Design review of a minibinder for a Sphingomonas DUF1905 protein

The target is a DUF1905 domain-containing protein from an unclassified Sphingomonas.

Target sequence: MTDSDDPTHEFETALWRWTPEPPAKGSWHFVTIDGEAADAIRALGFERRMLGGARGFGAVRLRASVNGVPFETSAFPQKESGGYLLPVKAAVRKAAGVGEGDLVTIGLWA

Starting binder, 83 residues: NNASSFFESFQNGAFAEALLDYLVDEIKDLIKELENGEKIDEEDFKNVKDKYELLKKHPKIPKDKMERLTKAFEKLLALKKKQ

In silico complex, binder last:
């Protein structure tokens, strides 16, 4: 019997950073999710809405990992692509030793 | 591209609320570090403060969500001052 704690989807992608237009400051870090992983997230979100779950604009709460470092977050839908943005907070980036531009291994439980 | 799509999403009230919830989570991580007697990274604090100031000005975030963010940030400031 396999341990069921392995991610259902795992892939490499680049960590990227967004900043607002000056004079505003601050930044967020994301990875972009597409393909089969995005399909799985969308299906999970749809199932939750059909069961009368928590509302939102399409954000899907899920367990993820970055280079094996686990955390929970919400995946934010990208309207036109059908993909998702996964935010990666500073605590996770430090634990994983990663920053803007790095290739990272993403695990998802979706 | 990613920057364009994100900017349009940021103007969306529900998306901004999700970013606020995410920021509250980041603030709680820094609070935990301070409660454990650890020094927090000053760049992390600066980024959290900058994002707090950005979201406070967002016209579509409800007052009750804004109060949650404000309360979390004020707790962080109080703990940081004790060091």
């Amino acid at each position: 019997m396999t341990d069921s704690d392995d991610p259902t989807h795992e892939f490499e992608t680049a960590l990227w950073r967004w900043t607002p237009e000056p004079p505003a400051k601050g930044s967020w870090h994301f990875v972009t999710i597409d393909g089969e992983a995005a399909d799985a997230i969308r299906a999970l979100g749809f199932e939750r809405r059909m069961l009368g779950g928590a509302r939102g604009f399409g954000a899907v709460r899920l367990r993820a990992s970055v280079n094996g470092v686990p955390f929970e977050t919400s995946a934010f839908p990208q309207k036109e692509s059908g993909g998702y943005l996964l935010p990666v907070k500073a605590a996770v980036r430090k634990a994983a030793g990663v920053g803007e531009g790095d290739l990272v291994t993403i695990g998802l439980w979706a | 591209n990613n920057a364009s799509s994100f900017f349009e999403s940021f103007q969306n009230g529900a998306f901004a609320e999700a970013l606020l919830d995410y920021l509250v989570d980041e603030i709680k991580d820094l609070i935990k570090e301070l409660e454990n007697g650890e020094k927090i990274d000053e760049e992390d604090f600066k980024n959290v403060k900058d994002k707090y100031e950005l979201l406070k000005k967002h016209p579509k975030i409800p007052k009750d969500k804004m109060e949650r963010l404000t309360k979390a940030f004020e707790k962080l400031l109080a703990l940081k001052k004790k060091q």

All structures and effects on binding described here come from computation, not experiment.

Step 1 swaps binder phenylalanine 6 to leucine, phenylalanine 15 to methionine and alanine 18 to phenylalanine. The first touches target Trp18 and Phe30, and the others touch target Phe57 and Phe76. Predicted binding with these swaps improves, and the variant becomes the parent sequence. The new Phe18 spreads across target Ala59, Ser74, Ala75, Phe76 and Pro87, while Leu6 and Met15 both meet target Trp18. Broader nonpolar packing probably helps, though no swap can be credited alone.

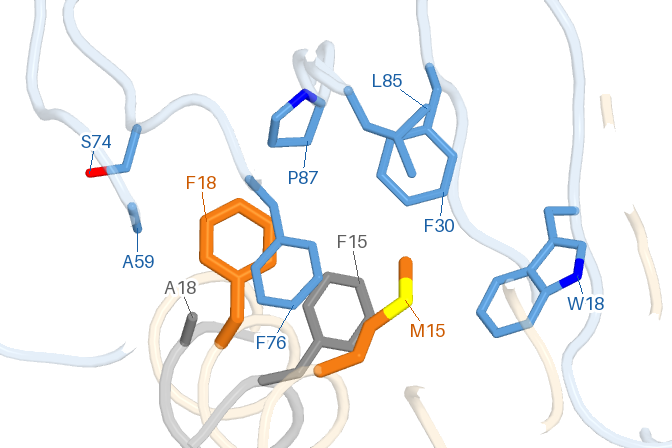
Alanine 18 to phenylalanine and phenylalanine 15 to methionine near target Trp18, Phe30 and Phe76, with old side chains gray, new ones orange and target residues blue. These views use one predicted model apiece and draw its polar contacts as dashes; the text counts only contacts that most of the models share.

Step 2 swaps glutamine 11 to lysine, phenylalanine 18 to alanine and lysine 51 to glutamine. Binder Gln11 has no lasting contact, Phe18 covers the patch just described, and Lys51 lies against target Gly26 and Trp28 while hydrogen bonding to the Ser27 backbone. Relative to the parent sequence, computed binding deteriorates, so the swaps are dropped. Ala18 reaches only target Phe76, and Gln51 loses target Gly26, suggesting that too little surface is covered.

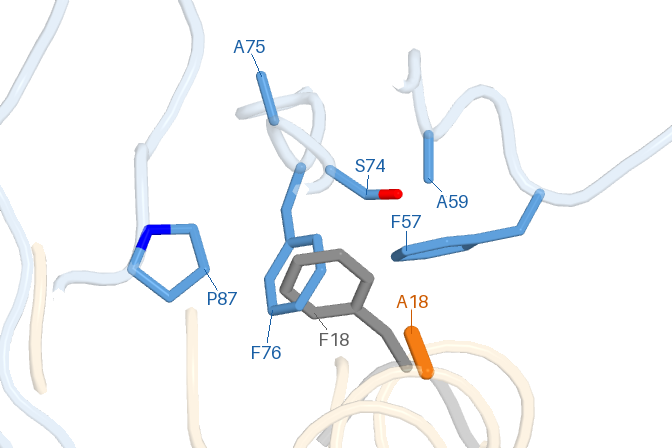
Phenylalanine 18 to alanine beside target Ala59, Phe76 and Pro87.

Step 3 swaps methionine 15 to glutamine, glutamate 17 to aspartate and leucine 19 to isoleucine. Binder Met15 and Leu19 share target Trp18 and Phe30, and Glu17 touches target Phe57. Modelled binding of the target remains comparable, and the parent sequence stays. Ile19 keeps only target Trp28, but Gln15 hydrogen bonds to the target's Phe57 backbone and binder Ala3 picks up target Trp18 and Phe30, perhaps compensating.

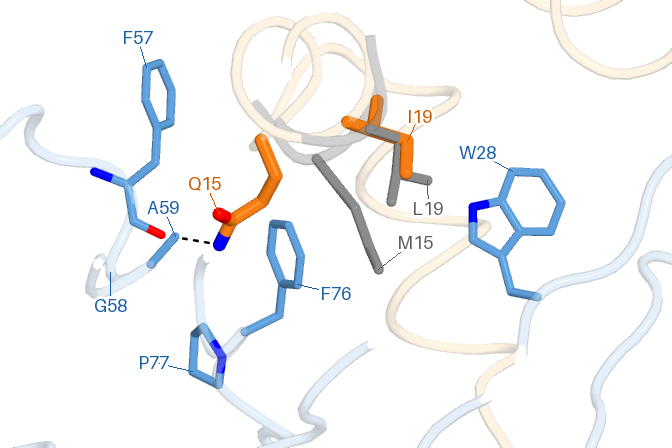
Methionine 15 to glutamine and leucine 19 to isoleucine near target Trp28, Phe57 and Phe76, with the old binder laid onto the new pose.

Step 4 swaps alanine 14 to valine, aspartate 25 to asparagine and glutamate 26 to arginine. Binder Ala14 touches target Phe57, Asp25 has no stable partner, and Glu26 rests on target Lys89. This variant is predicted to be a much weaker binder and is discarded. None of the new residues holds a contact. Removing two acids and adding a positive charge near the target's lysine is a likely cost.

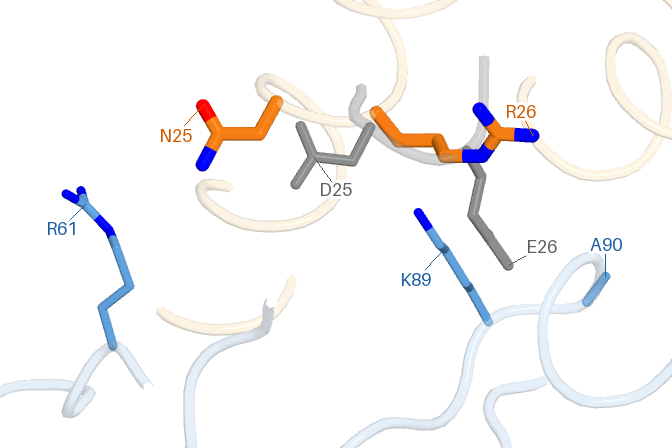
Glutamate 26 to arginine and aspartate 25 to asparagine near target Arg61, Lys89 and Ala90.

Step 5 swaps aspartate 25, still unpaired, to glutamate, asparagine 47 to serine and leucine 55 to alanine. Binder Asn47 hydrogen bonds to the target's Ser27 backbone, and Leu55 grazes target Trp28. Under these swaps, expected affinity goes down, and they are not kept. Glu25 gains a salt bridge to target Arg61, which apparently cannot offset the contacts lost by the two shortened side chains.

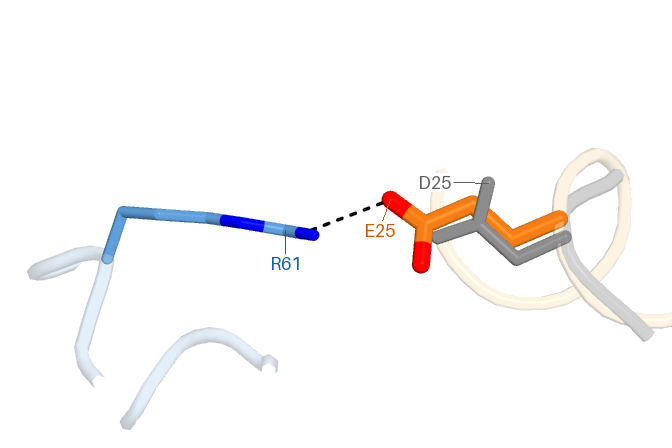
Aspartate 25 to glutamate beside target Arg61.

Step 6 swaps phenylalanine 7 to arginine, glutamate 17 to isoleucine and tyrosine 22 to histidine. Binder Phe7 touches target Glu21, Glu17 touches target Phe57, and Tyr22 contacts target Trp28, Pro87 and Lys89, with hydrogen bonds to the target backbone. Put simply, the binder is predicted to stick more tightly, and this becomes the parent sequence. His22 keeps the packing without those bonds, Arg7 only brushes the target, and Ile17 makes no lasting contact. The gain may be indirect, since binder Phe10 now reaches target Glu21 and binder Glu26 bonds to the target's Ala90 backbone.

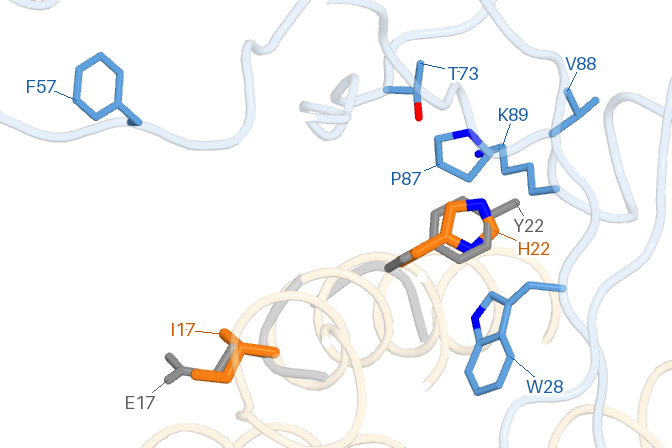
Tyrosine 22 to histidine and glutamate 17 to isoleucine near target Trp28, Phe57, Pro87 and Lys89.

Step 7 swaps leucine 19 to tyrosine, glutamate 26 to asparagine and leucine 55 to glutamate. Both leucines touch target Trp28, Leu19 also meets target Trp18 and Phe30, and Glu26 engages target Lys89 and Ala90. Predicted binding worsens sharply, so the parent sequence stands. Tyr19 retains only target Trp28, Asn26 hardly reaches target Lys89, and Glu55 loses contact. Tyrosine may be too bulky among these rings, although the other losses could matter as much.

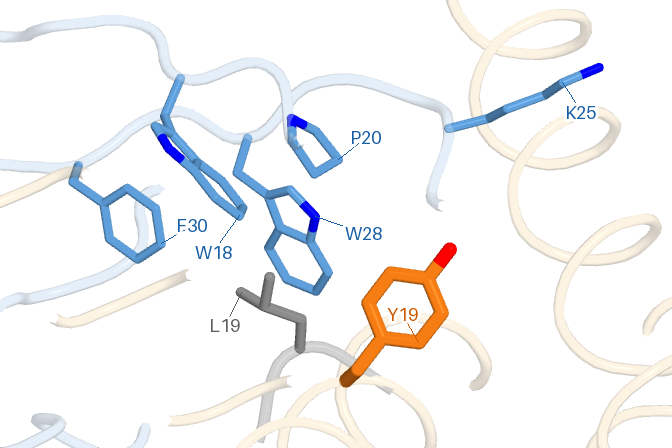
Leucine 19 to tyrosine among target Trp18, Trp28 and Phe30.

Step 8 swaps arginine 7 to glutamine, lysine 51 to glutamate and leucine 55 to phenylalanine. Binder Arg7 skims target Trp18, Pro20 and Glu21, while Lys51 and Leu55 both touch target Trp28. Against the parent sequence, computed binding deteriorates, and the swaps are set aside. Gln7 bonds to the target's Glu21 backbone, and both other residues keep target Trp28. However, Glu51 loses the bond to the target's Ser27 carbonyl, presumably because a carboxylate cannot donate one.

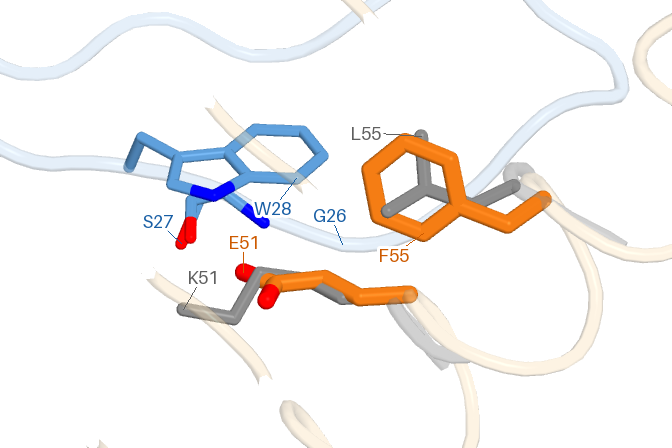
Lysine 51 to glutamate and leucine 55 to phenylalanine beside target Gly26, Ser27 and Trp28.

Step 9 swaps aspartate 25 to tyrosine, lysine 51 to leucine and leucine 55 to lysine. In this parent sequence, Asp25 forms a salt bridge with target Lys89, and the other two rest on target Trp28. Modelled binding of the target deteriorates greatly, and the variant is dropped. The binder shifts, with Tyr25 on target Ala59, Ser74 and Phe76 and Lys55 out of contact. Losing both the salt bridge and the bond to target Ser27 may free it to slide.

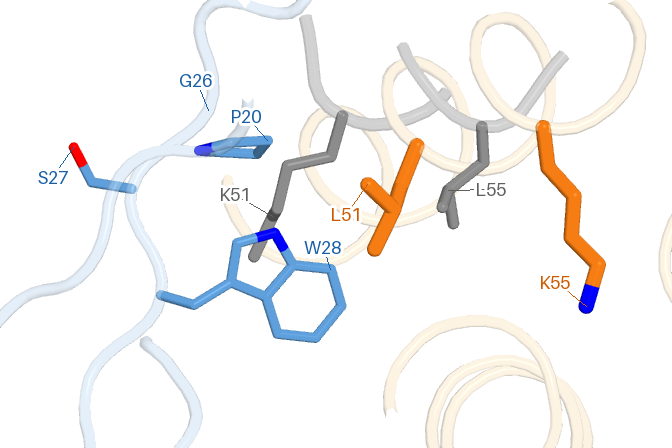
Lysine 51 to leucine and leucine 55 to lysine near target Pro20, Ser27 and Trp28.

Step 10 swaps glutamine 11 to methionine, alanine 14 to leucine and leucine 19 to glycine. Binder Gln11 has no partner, Ala14 touches target Phe76, and Leu19 sits among the target's aromatic rings. The variant is a far weaker predicted binder and is not retained. Leu14 reaches target Phe57, but Gly19 scarcely meets target Trp28. Glycine probably leaves a cavity and may destabilize the binder's helix.

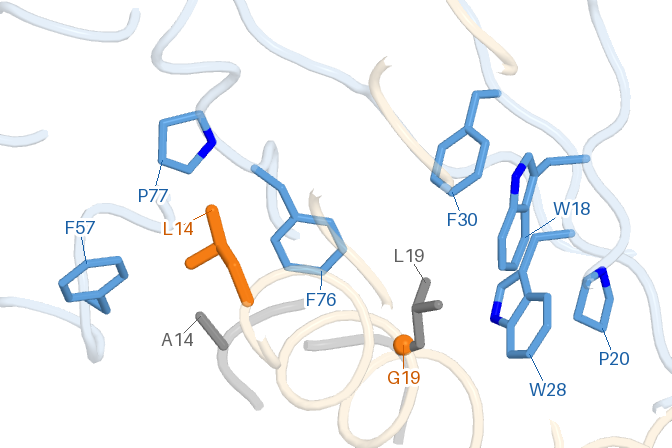
Leucine 19 to glycine and alanine 14 to leucine near target Trp18, Trp28, Phe57 and Phe76.

Step 11 swaps glutamine 11, which lacks a partner, to arginine, plus aspartate 25 to alanine and glutamate 26 to alanine. Both acids engage target Lys89. Under these swaps, predicted affinity goes down, leaving the parent sequence in place. No new residue holds a contact, and binder Asp29 also stops packing against target Lys89, which suggests that the acids work as a cluster.

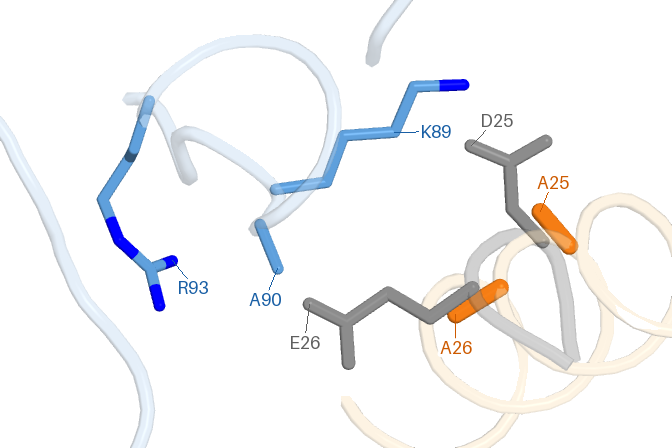
Glutamate 26 to alanine and aspartate 25 to alanine near target Lys89, Ala90 and Arg93.

Step 12 swaps methionine 15 to aspartate, aspartate 44 to glutamate and lysine 51 to arginine. Binder Met15 touches target Trp18, Phe30 and Phe76, Asp44 pairs with target Lys94, and Lys51 bonds to target Ser27. In short, the binder is expected to stick less tightly, and the swaps are dropped. Glu44 and Arg51 preserve their polar links, whereas Asp15 keeps only target Phe76. A charge among aromatic rings is the likeliest problem.

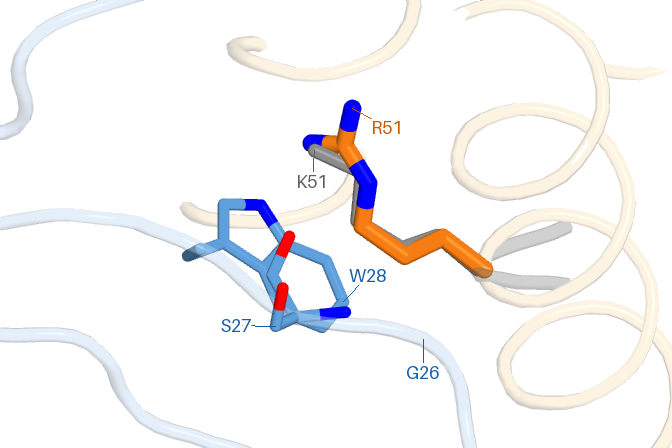
Lysine 51 to arginine beside target Gly26, Ser27 and Trp28.

Step 13 swaps leucine 6 to valine, lysine 51 to leucine and leucine 55 to tyrosine. Binder Leu6 touches target Trp16 and Trp18, and the others touch target Trp28. Computed binding worsens markedly, so the parent sequence stays. Val6 keeps both tryptophans, but Tyr55 loses contact and the binder shifts. As in step 9, Leu51 cannot bond to target Ser27, a plausible shared cause.

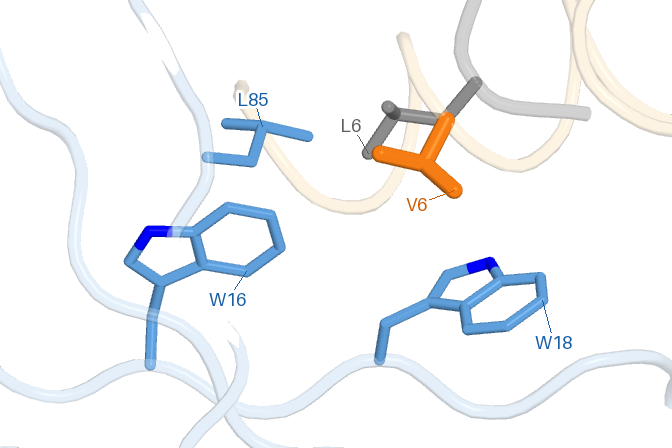
Leucine 6 to valine near target Trp16, Trp18 and Leu85.

Step 14 swaps glutamine 11, still without contact, to isoleucine, aspartate 29 to tryptophan and aspartate 41 to glutamine. The aspartates form salt bridges with target Lys89 and Lys94, respectively. Relative to the parent sequence, predicted binding deteriorates, and the variant is discarded. Trp29 lies against target Ala91 and Lys94, and Gln41 hydrogen bonds to that lysine. These neutral contacts seem poor substitutes for charge pairs.

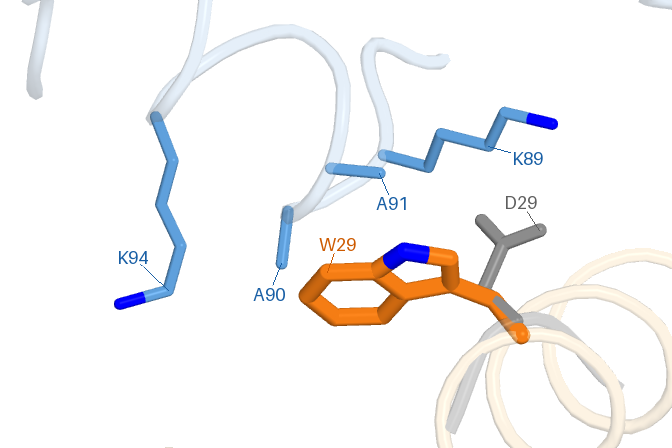
Aspartate 29 to tryptophan near target Lys89, Ala91 and Lys94.

Step 15 swaps leucine 6 to phenylalanine, phenylalanine 18 to alanine and histidine 22 to tyrosine, all starting residues. The outgoing side chains cover target Trp16 and Trp18, the Phe76 patch, and Trp28, Pro87 and Lys89, respectively. Modelled binding of the target deteriorates steeply, and the reversions are not kept. Tyr22 regains a bond to the target's Lys89 backbone, but Ala18 again touches only target Phe76. Together with step 2, this suggests that the large ring at binder position 18 matters.

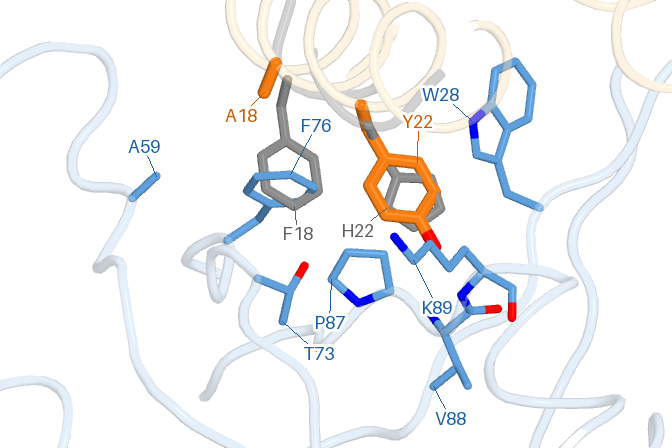
Histidine 22 to tyrosine and phenylalanine 18 to alanine near target Trp28, Phe76, Pro87 and Lys89.

Step 16 swaps aspartate 29 to tryptophan, aspartate 44 to glutamine and asparagine 47 to glutamine. These residues bond to target Lys89, Lys94 and Ser27, respectively. The variant is computed to be a weaker binder than the parent sequence, which remains. Trp29 touches target Ala91, Gln44 has no partner, and Gln47 only skims target Ala90 and Arg93. The three lost polar links probably account for the decline.

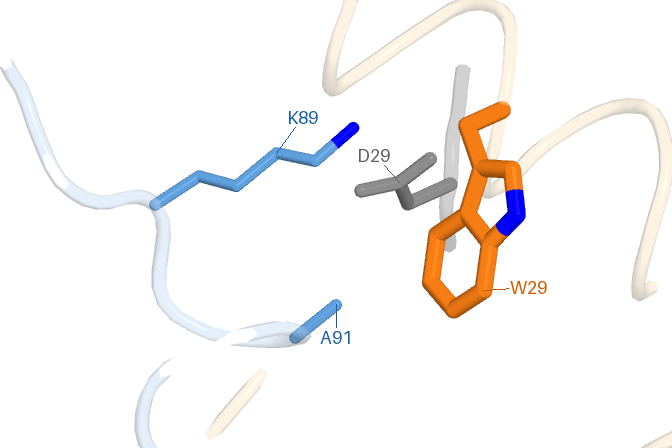
Aspartate 29 to tryptophan near target Lys89 and Ala91.

Step 17 swaps phenylalanine 10 to tryptophan, histidine 22 to lysine and lysine 51 to leucine. Binder Phe10 touches target Trp18, Pro20 and Glu21, while His22 and Lys51 share target Trp28. Under these swaps, expected affinity falls a long way, and they are dropped. Trp10 keeps only target Trp18, and Lys22 moves onto target Phe30, Phe76 and Pro87. The binder shifts, as in both earlier Leu51 variants, again implicating the lost bond to target Ser27.

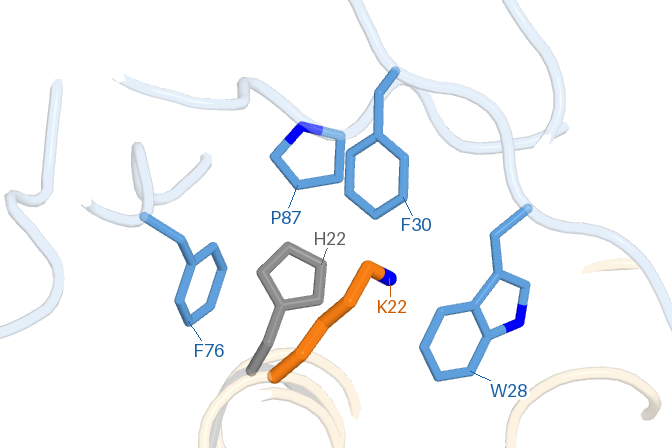
Histidine 22 to lysine near target Trp28, Phe30, Phe76 and Pro87, with the old binder laid onto the new pose.

Step 18 swaps aspartate 25 to asparagine, aspartate 41 to phenylalanine and lysine 51 to tyrosine. The acids pair with target Lys89 and Lys94, and Lys51 bonds to target Ser27. Put simply, the binder is predicted to stick far less tightly, and the parent sequence stands. Tyr51 keeps the backbone bond and Phe41 rests on target Lys94, but both salt bridges disappear. Their loss is a likely cause, and that backbone bond alone is evidently not enough.

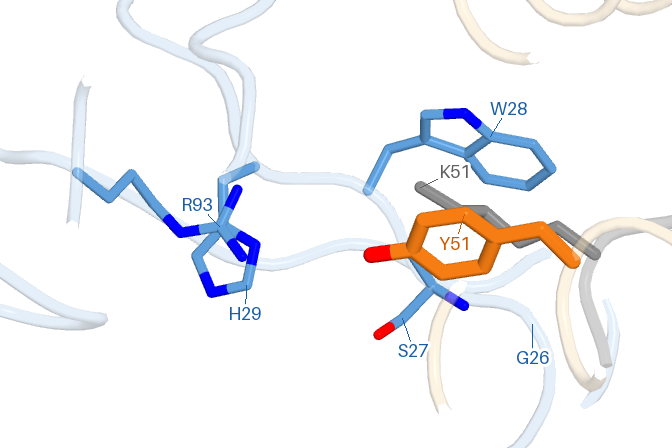
Lysine 51 to tyrosine beside target Gly26, Ser27 and Trp28.

The best design comes from step 6 and carries Leu6, Arg7, Met15, Ile17, Phe18 and His22. Its interface is modelled with confidence, and its predicted binding is far better than that of the starting binder.

Final sequence: NNASSLRESFQNGAMAIFLLDHLVDEIKDLIKELENGEKIDEEDFKNVKDKYELLKKHPKIPKDKMERLTKAFEKLLALKKKQ

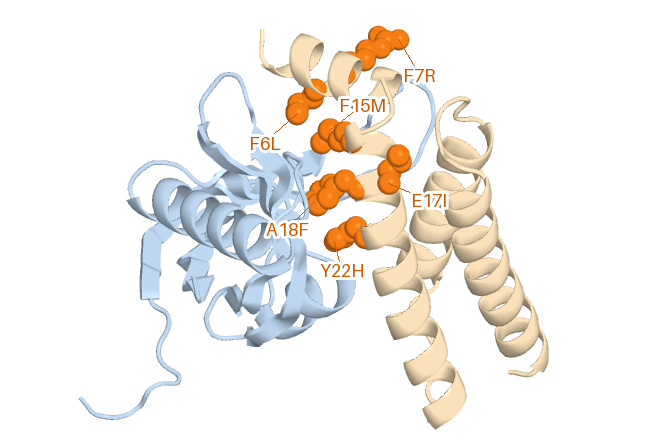
The final complex, with the target pale blue, the binder pale orange and side chains that differ from the start as orange spheres.

Because swaps come in groups, preferences at single positions remain inferences. The predictions favor nonpolar cover for the target's aromatic face: binder Leu6, Phe10, Met15 and Leu19 around target Trp16, Trp18, Trp28 and Phe30, a large ring at binder position 18 over target Phe76 and Pro87, and His22 beside it. Gln15 with Ile19 appears tolerable, while variants with Asp15, Ala18, Gly19 or Tyr19 fare worse.

Around that core, the predictions favor acids at binder positions 25, 26 and 29 for target Lys89, and at 41 and 44 for target Lys94. The target's Ser27 backbone appears to want hydrogen bond donors, supplied by binder Asn47 and Lys51, with binder Leu54 and Leu55 against target Trp28. They disfavor trading those acids for neutral or positive side chains, and they disfavor Leu51, which accompanies a shifted pose and much weaker predicted binding each time it appears.